Tuning an antibody against a DUF5655 protein

The surface this antibody covers on its target, a DUF5655 domain-containing protein from Actinomycetes, combines strands bearing aromatic side chains, a short helical stretch rich in arginine, and neighbouring loops. All structures and binding changes described here are computed predictions, not laboratory observations.

Target sequence: MAQQRPASAESTPEQVFSNSPERLRIYEAVGRALSGAVPATVHTTISQVAFRNRRGFAYVWNPRRHLKTDVPAVLSIVLPRRLESSRFKEIVHPSPGVWMHHLELRTVEDIDDEVAGWLEEAFAAAG

Starting antibody Fv: VH: QVQLQQSGTELKKPGASVKISCKATGYKLEVHDMEWIKQRPGHGLEWIGEINVEIGFTNYNENFKGKATFTANTSSNTVYMQLSSLTSEDSAVYYCARGNGEIYLDYWGQGTLVTVSA VL: DIVMTQSQKFMSTSVGDRVSVTCKASQNVGNEVAWYQEKPGQSPKTLIYSASKRFSGVPDRFTGSASGTDFTLTITNVQSEDLAEYFCQQYKDYPLTFGGGTKLEIK

The two are predicted to dock like this:
Amino acid sequence: MAQQRPASAESTPEQVFSNSPERLRIYEAVGRALSGAVPATVHTTISQVAFRNRRGFAYVWNPRRHLKTDVPAVLSIVLPRRLESSRFKEIVHPSPGVWMHHLELRTVEDIDDEVAGWLEEAFAAAG
Amino acid sequence: QVQLQQSGTELKKPGASVKISCKATGYKLEVHDMEWIKQRPGHGLEWIGEINVEIGFTNYNENFKGKATFTANTSSNTVYMQLSSLTSEDSAVYYCARGNGEIYLDYWGQGTLVTVSA
Amino acid sequence: DIVMTQSQKFMSTSVGDRVSVTCKASQNVGNEVAWYQEKPGQSPKTLIYSASKRFSGVPDRFTGSASGTDFTLTITNVQSEDLAEYFCQQYKDYPLTFGGGTKLEIK
């Protein structure tokens, strides 16, 4: 069997977002909304940037790497309840007590007080 | 060392369903997308779809929407693919394979043979 | 969908030879092409990604190249263990698509 490289390699946000200034500005705005409110930690994988309390509660990812889309970034918010908002492109329920809400982000202004409130609730629920 | 271990051979009747497992070792399932590939003799390789377990995202090839469904169990580090309403055209070897974010496949499972016959 | 075409289904060669397996994309895919090797009785293994980059542990006698939408896997100094089916794959856009495969036989 040919030797494979060990599975590893933390990615950087620049790699996740294809070195796109537009996508990175939006990602960074999510980080700013969180850093002023909650002490989340940040973990970057090959596909997404995760914000964590004890568990991951918010994820920012590049939808162009998965879909034919012009949307620069998606924010996925984990809550133990389904939010009632038309802003979410999709809401999935992968397991009991876990609701994943996918919010398309087109500009930094999409990260408003309502989104910040959802992120604070998600952080608290992930503790 | 990364390894993907799939469940064993399945013999099914038309109209039945089958659930194939793919257990990952050597990394956490949440870190990489998992891809599913169909291989029939004379038809080459066909991408069925993908799942990102951490964000709850699935993306299916249009040809397999309604046929294939992906689920995961993170506590057992296992992804599943269910195939419904089986026909003889579903007879194939099915692979799980790990994506690396640019969506080329780096590690492959050993394959699961599904045979559908009357 | 992007169609990947491997026009040669079978190729025959001898140990020590040089052989080239070709693959054509139906539209521009940049360098987002991978090559896989499937030996008899084994699952596929990754040889090349980004059109020309060798995956870890792949001998340097395997070389990938691209010219426009034409992609080539070249094997120099062919060995008996290179008996396999070779597939190209594009990963520029969904759905991911594969070439039909090229079976390499060693005389």
């Amino acid at each position: 069997m040919a030797q494979q490289r060990p599975a590893s390699a933390e990615s950087t946000p620049e790699q996740v977002f294809s070195n796109s200034p537009e996508r990175l500005r939006i990602y960074e705005a999510v980080g700013r909304a969180l850093s002023g409110a909650v002490p989340a930690t940040v973990h970057t994988t090959i596909s997404q940037v995760a914000f964590r309390n004890r568990r991951g509660f918010a994820y920012v990812w590049n939808p162009r790497r998965h879909l034919k889309t012009d949307v620069p970034a998606v924010l996925s918010i984990v809550l133990p309840r389904r939010l009632e908002s038309s802003r979410f492109k999709e809401i999935v329920h992968p397991s009991p007590g876990v609701w994943m809400h996918h919010l398309e982000l087109r500009t930094v202004e999409d990260i408003d007080d309502e989104v910040a409130g959802w992120l604070e609730e998600a952080f608290a629920a992930a503790g | 060392q990364v390894q993907l271990q799939q469940s064993g051979t399945e013999l099914k009747k038309p109209g039945a369903s089958v659930k194939i497992s793919c257990k990952a070792t050597g990394y956490k399932l949440e870190v990489h997308d998992m891809e599913w590939i169909k291989q029939r003799p004379g038809h080459g390789l066909e991408w069925i779809g993908e799942i990102n377990v951490e964000i709850g995202f699935t993306n299916y090839n249009e040809n397999f929407k309604g046929k294939a469904t992906f689920t995961a169990n993170t506590s057992s580090n296992t992804v599943y693919m269910q195939l419904s309403s089986l026909t003889s055209e579903d007879s194939a070897v099915y692979y799980c394979a790990r994506g690396n974010g640019e969506i080329y496949l780096d590690y492959w499972g050993q394959g699961t043979l599904v045979t559908v016959s009357a | 969908d992007i169609v990947m075409t491997q026009s040669q289904k079978f190729m025959s060669t001898s140990v020590g030879d040089r052989v080239s397996v070709t693959c054509k994309a139906s539209q521009n895919v940049g360098n987002e092409v991978a090559w896989y090797q499937e030996k008899p009785g084994q699952s596929p293994k990754t040889l090349i990604y980004s059109a020309s980059k060798r995956f870890s542990g792949v001998p340097d006698r395997f070389t990938g190249s691209a010219s426009g939408t034409d992609f080539t896997l070249t094997i120099t100094n062919v060995q008996s263990e290179d008996l396999a089916e070779y597939f190209c794959q594009q990963y520029k856009d969904y759905p991911l698509t594969f070439g039909g495969g090229t079976k390499l036989e060693i005389k």

Binder residues are marked VH or VL, for the heavy and light variable domains, and numbered sequentially along each chain.

1. Problem: VH F57, in CDR-H2, rests against target W61, H66 and L67, while VH Y107 grazes target R5. Do VH F57R and Y107E leave binding increased, decreased or unchanged? Solution: About unchanged, by prediction, so the starting antibody remains the working design. The arginine still lies against target W61 and H66 and hydrogen-bonds to S47 and Q48, while the glutamate finds no lasting partner. In the shifted pose, new polar contacts may offset the lost ring.

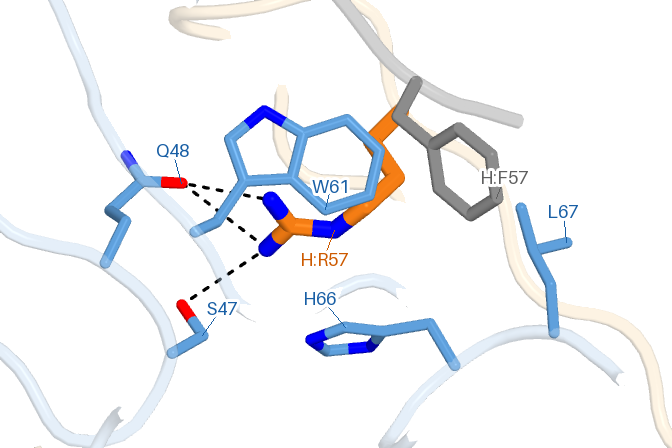
VH F57R near target S47, Q48, W61 and H66, with the old side chain gray, the new one orange and target residues blue. Here and below, any dashes link polar atoms that lie close in one sampled model; the text goes by what most predictions agree on, which may be fewer bonds.

2. Problem: In CDR-H3, VH N100 brushes target I46 and VH I103 brushes target R65. Are VH N100Y and I103W together affinity-enhancing, affinity-reducing or affinity-neutral? Solution: Affinity-reducing, the model predicts, and both are dropped. No reliable binding arrangement emerges, so contacts cannot explain the loss, though the large rings may crowd the loop.

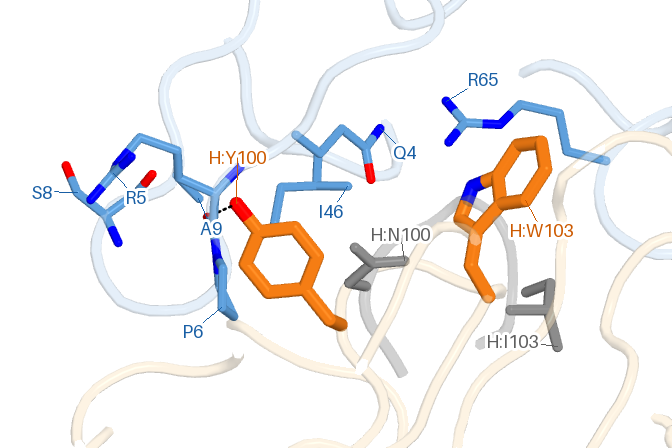
VH N100Y and I103W with target R5, A9, I46 and R65.

3. Problem: VH H32, in CDR-H1, just reaches target I46, and VL K92, in CDR-L3, has no stable target partner. Could VH H32Y and VL K92D cost the binder some grip? Solution: No, the predicted grip tightens, and both join the working design. The tyrosine settles against target A9 and I46, and the aspartate makes a backbone hydrogen bond to target R64. VL D93 also gains a salt bridge to target K68, and VH N59 meets target L67. Better packing and a charge suited to this basic patch may both contribute.

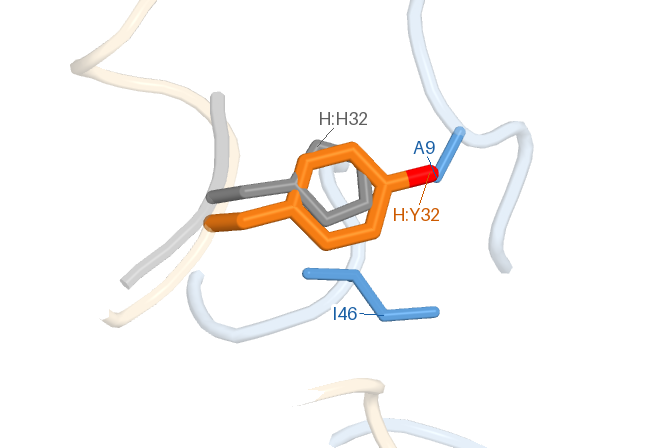
VH H32Y beside target A9 and I46.

4. Problem: VH Y32 now sits against target A9 and I46. Does VH Y32L compromise recognition? Solution: Yes, predicted recognition suffers badly, and tyrosine stays. The candidate cannot be placed with confidence. Leucine is hydrophobic too, so the ring's reach and flat shape probably matter.

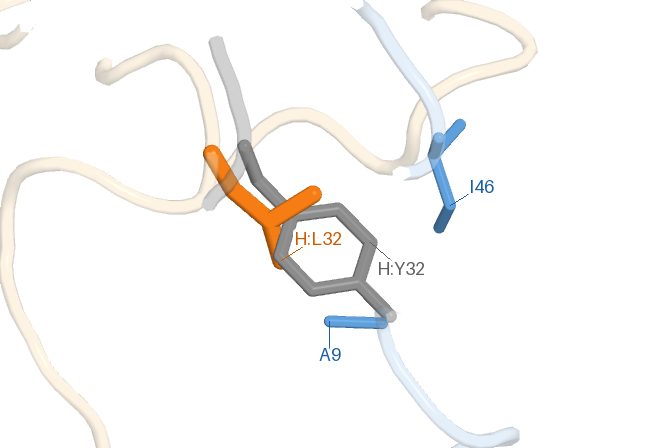
VH Y32L beside target A9 and I46.

5. Problem: VH G101 hydrogen-bonds through its backbone to target R65, which VH I103 lightly touches. Do VH G101Y and I103L rate as positive, negative or null for affinity? Solution: Strongly negative, most likely, according to the model, and neither is kept. With no dependable structure, it is unclear which mutation is responsible.

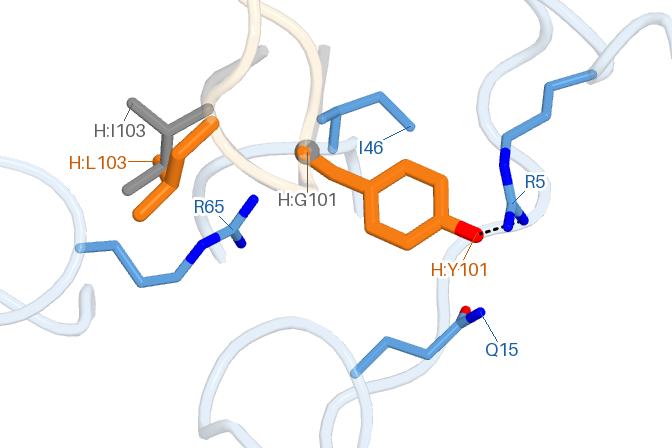
VH G101Y and I103L with target Q15, I46 and R65.

6. Problem: VH Y32 covers target A9 and I46, and VH F57 covers target W61, H66 and L67. Is binding up, down or flat after VH Y32I and F57Y? Solution: Sharply down in the prediction, so the working design stands. The binding geometry is uncertain. Losing the VH Y32 ring could suffice, as in candidate 4, so VH F57Y cannot be judged separately.

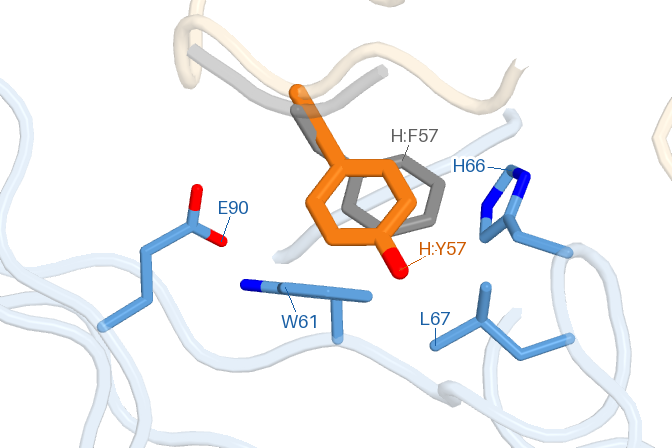
VH F57Y with target W61, H66, L67 and E90.

7. Problem: VH F57 leans on target W61, H66 and L67, while VH N59 hydrogen-bonds to the target H66 backbone and touches L67. Do VH F57I and N59F leave binding increased, decreased or unchanged? Solution: Decreased, as computed, and both are set aside. The pose moves, with isoleucine against target W61 and H102 and the new phenylalanine against W61, H66 and L67. VH I55 loses target Q48, and VL Y94 loses target L67. The relocated ring apparently cannot repay these losses and the missing hydrogen bond.

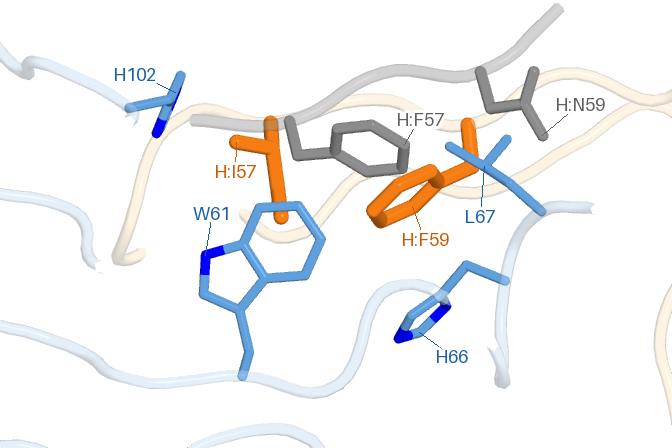
VH F57I and N59F with target W61, H66, L67 and H102.

8. Problem: VH F57S, on its own, replaces the ring lying against target W61, H66 and L67. Is it affinity-enhancing, affinity-reducing or affinity-neutral? Solution: It is predicted to be strongly affinity-reducing, and phenylalanine stays. No trustworthy complex results. Serine is probably too small to cover a patch that phenylalanine or a long arginine can span.

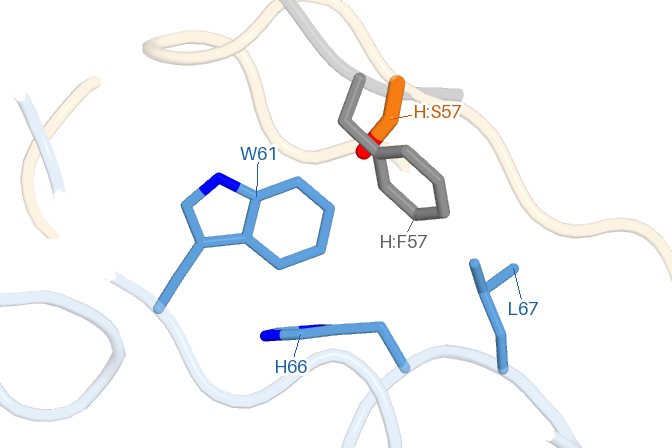
VH F57S facing target W61, H66 and L67.

9. Problem: VH I55, in CDR-H2, nestles among target Q48, Y59 and W61, with a backbone hydrogen bond to target H102. Could VH I55K cost the binder some grip? Solution: Yes, the modelled grip loosens greatly, and isoleucine is retained. The model finds no convincing placement, plausibly because burying a charge in this largely aromatic site is costly.

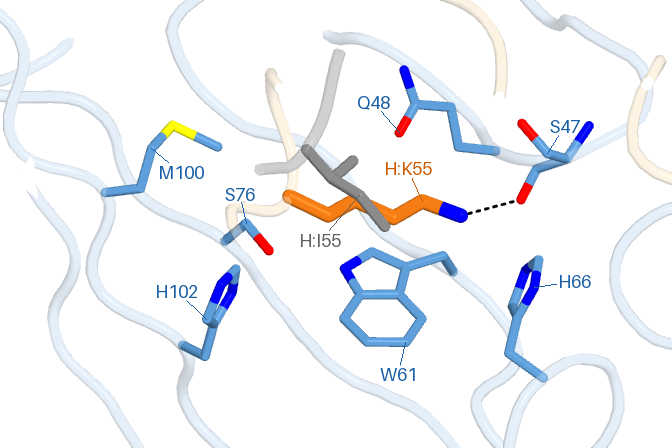
VH I55K among target Q48, W61, M100 and H102.

10. Problem: VH E50, in CDR-H2, hydrogen-bonds to target H66, and the VH G101 backbone bonds to target R65. Do VH E50Q and G101W compromise recognition? Solution: Yes, predicted recognition is compromised, and neither carries forward. In an altered pose, tryptophan keeps the backbone bond and reaches target Q15 and I46, but glutamine only skims target H66. That lost hydrogen bond may outweigh the gains, although tryptophan's bulk could also be responsible.

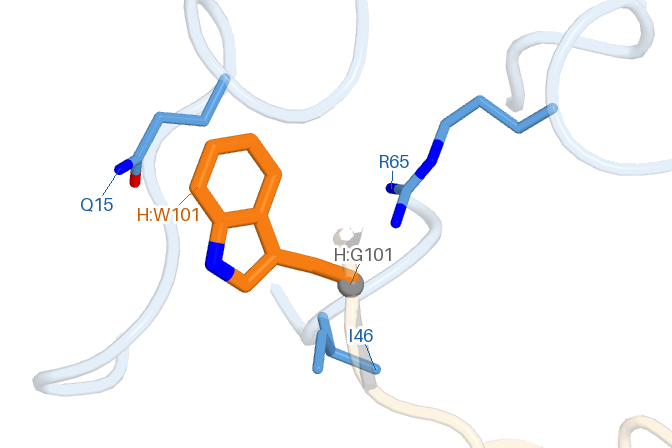
VH G101W with target Q15, I46 and R65.

11. Problem: VH D33, in CDR-H1, lightly contacts target S47 and H66, and VL D92 has a backbone hydrogen bond to target R64. Do VH D33S and VL D92Q rate as positive, negative or null for affinity? Solution: Strongly negative is the prediction, so both aspartates stay. No reliable pose is available, but removing negative charge opposite a basic surface is a plausible cause.

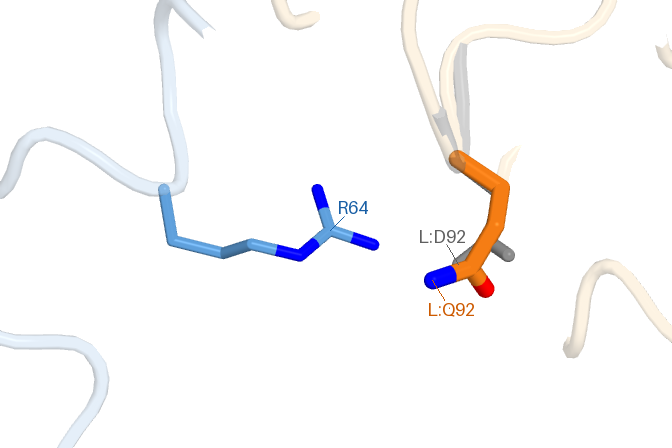
VL D92Q beside target R64.

12. Problem: VH G56, in CDR-H2, makes only glancing contact with target V92 and H102. Up, down or flat: binding after VH G56A? Solution: Up, by a large predicted margin, and the mutation enters the working design. The binder repositions, and alanine fits against target P94 and M100 with a backbone hydrogen bond to H102, while VH N59 loses target L67. The added methyl probably fills a small hydrophobic gap and may steady the loop.

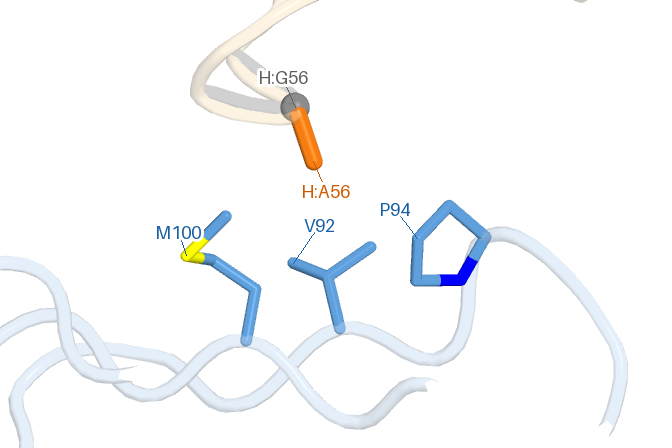
VH G56A with target V92, P94 and M100.

13. Problem: In CDR-H3, VH G101 now only grazes target R65, and VH Y104 has no persistent target contact. Do VH G101H and Y104G leave binding increased, decreased or unchanged? Solution: Increased, the model predicts, and both are adopted. Histidine lies against target I46 and R65, hydrogen-bonding to R65 and the I46 backbone. As the pose adjusts, VH E30 and V31 gain backbone bonds to target Q48 and S47, respectively, and VL D92 forms a salt bridge with target R64. Histidine may fit better than the larger rings tried here, or the new glycine may give the loop room.

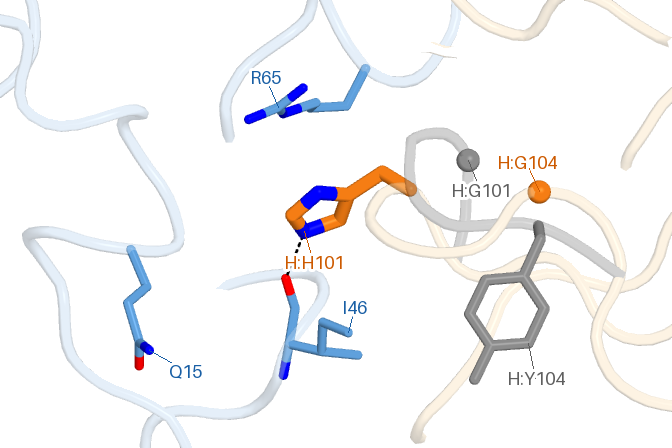
VH G101H and Y104G with target Q15, I46 and R65.

14. Problem: In CDR-H1, VH Y27 has no regular target partner, while VH Y32 rests on target A9 and I46. Are VH Y27L and Y32F affinity-enhancing, affinity-reducing or affinity-neutral? Solution: Roughly affinity-neutral in the prediction, so neither is adopted. Phenylalanine loses steady contact, and the VH E30 and V31 backbone bonds disappear. In apparent compensation, leucine reaches target A9, VH N100 meets target I46, and VH D33 hydrogen-bonds to target S47.

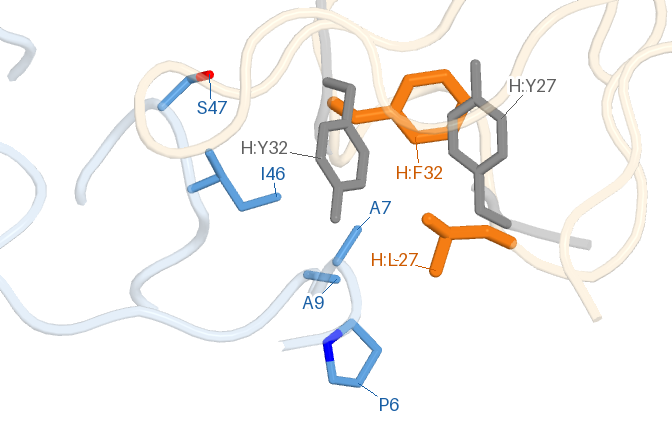
VH Y27L and Y32F with target A9, I46 and S47.

The best design overall is candidate 13, which carries VH H32Y, G56A, G101H and Y104G plus VL K92D. It is predicted to bind far better than the starting antibody, and its interface is modelled with confidence.

Final sequence: VH: QVQLQQSGTELKKPGASVKISCKATGYKLEVYDMEWIKQRPGHGLEWIGEINVEIAFTNYNENFKGKATFTANTSSNTVYMQLSSLTSEDSAVYYCARGNHEIGLDYWGQGTLVTVSA VL: DIVMTQSQKFMSTSVGDRVSVTCKASQNVGNEVAWYQEKPGQSPKTLIYSASKRFSGVPDRFTGSASGTDFTLTITNVQSEDLAEYFCQQYDDYPLTFGGGTKLEIK

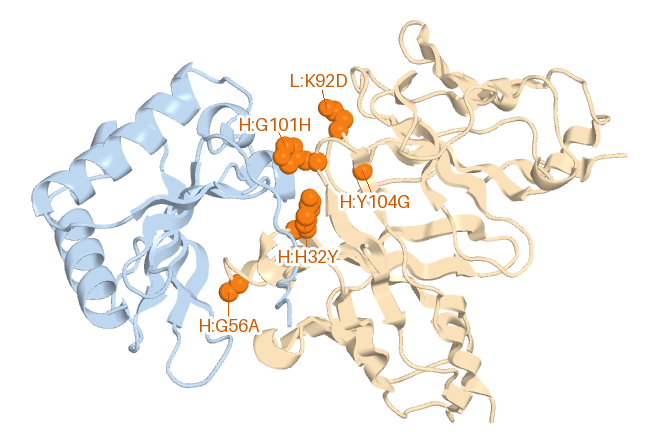
The whole final complex, with the target pale blue, the binder pale orange and side chains that differ from the start as orange spheres.

For this target, the predictions favor a hydrophobic core in CDR-H2: VH I55 against target Y59 and W61, a small alanine at VH 56 against target P94 and M100, and VH F57 across target W61, H66 and L67. They also favor an aromatic residue at VH 32, where tyrosine covers target A9 and I46, and histidine at VH 101, tested only alongside glycine at VH 104. Acidic residues complete the modelled interface, with VH D33 and E50 bonding to target H66, VL D92 and D93 pairing with target R64, and VL E32 with target R65.

The clearest things to avoid are leucine at VH 32, lysine at VH 55 and serine at VH 57, each of which alone sharply lowers predicted binding. Removing interface acids or adding tyrosine or tryptophan to CDR-H3 also looks unfavorable, though that evidence comes only from paired mutations.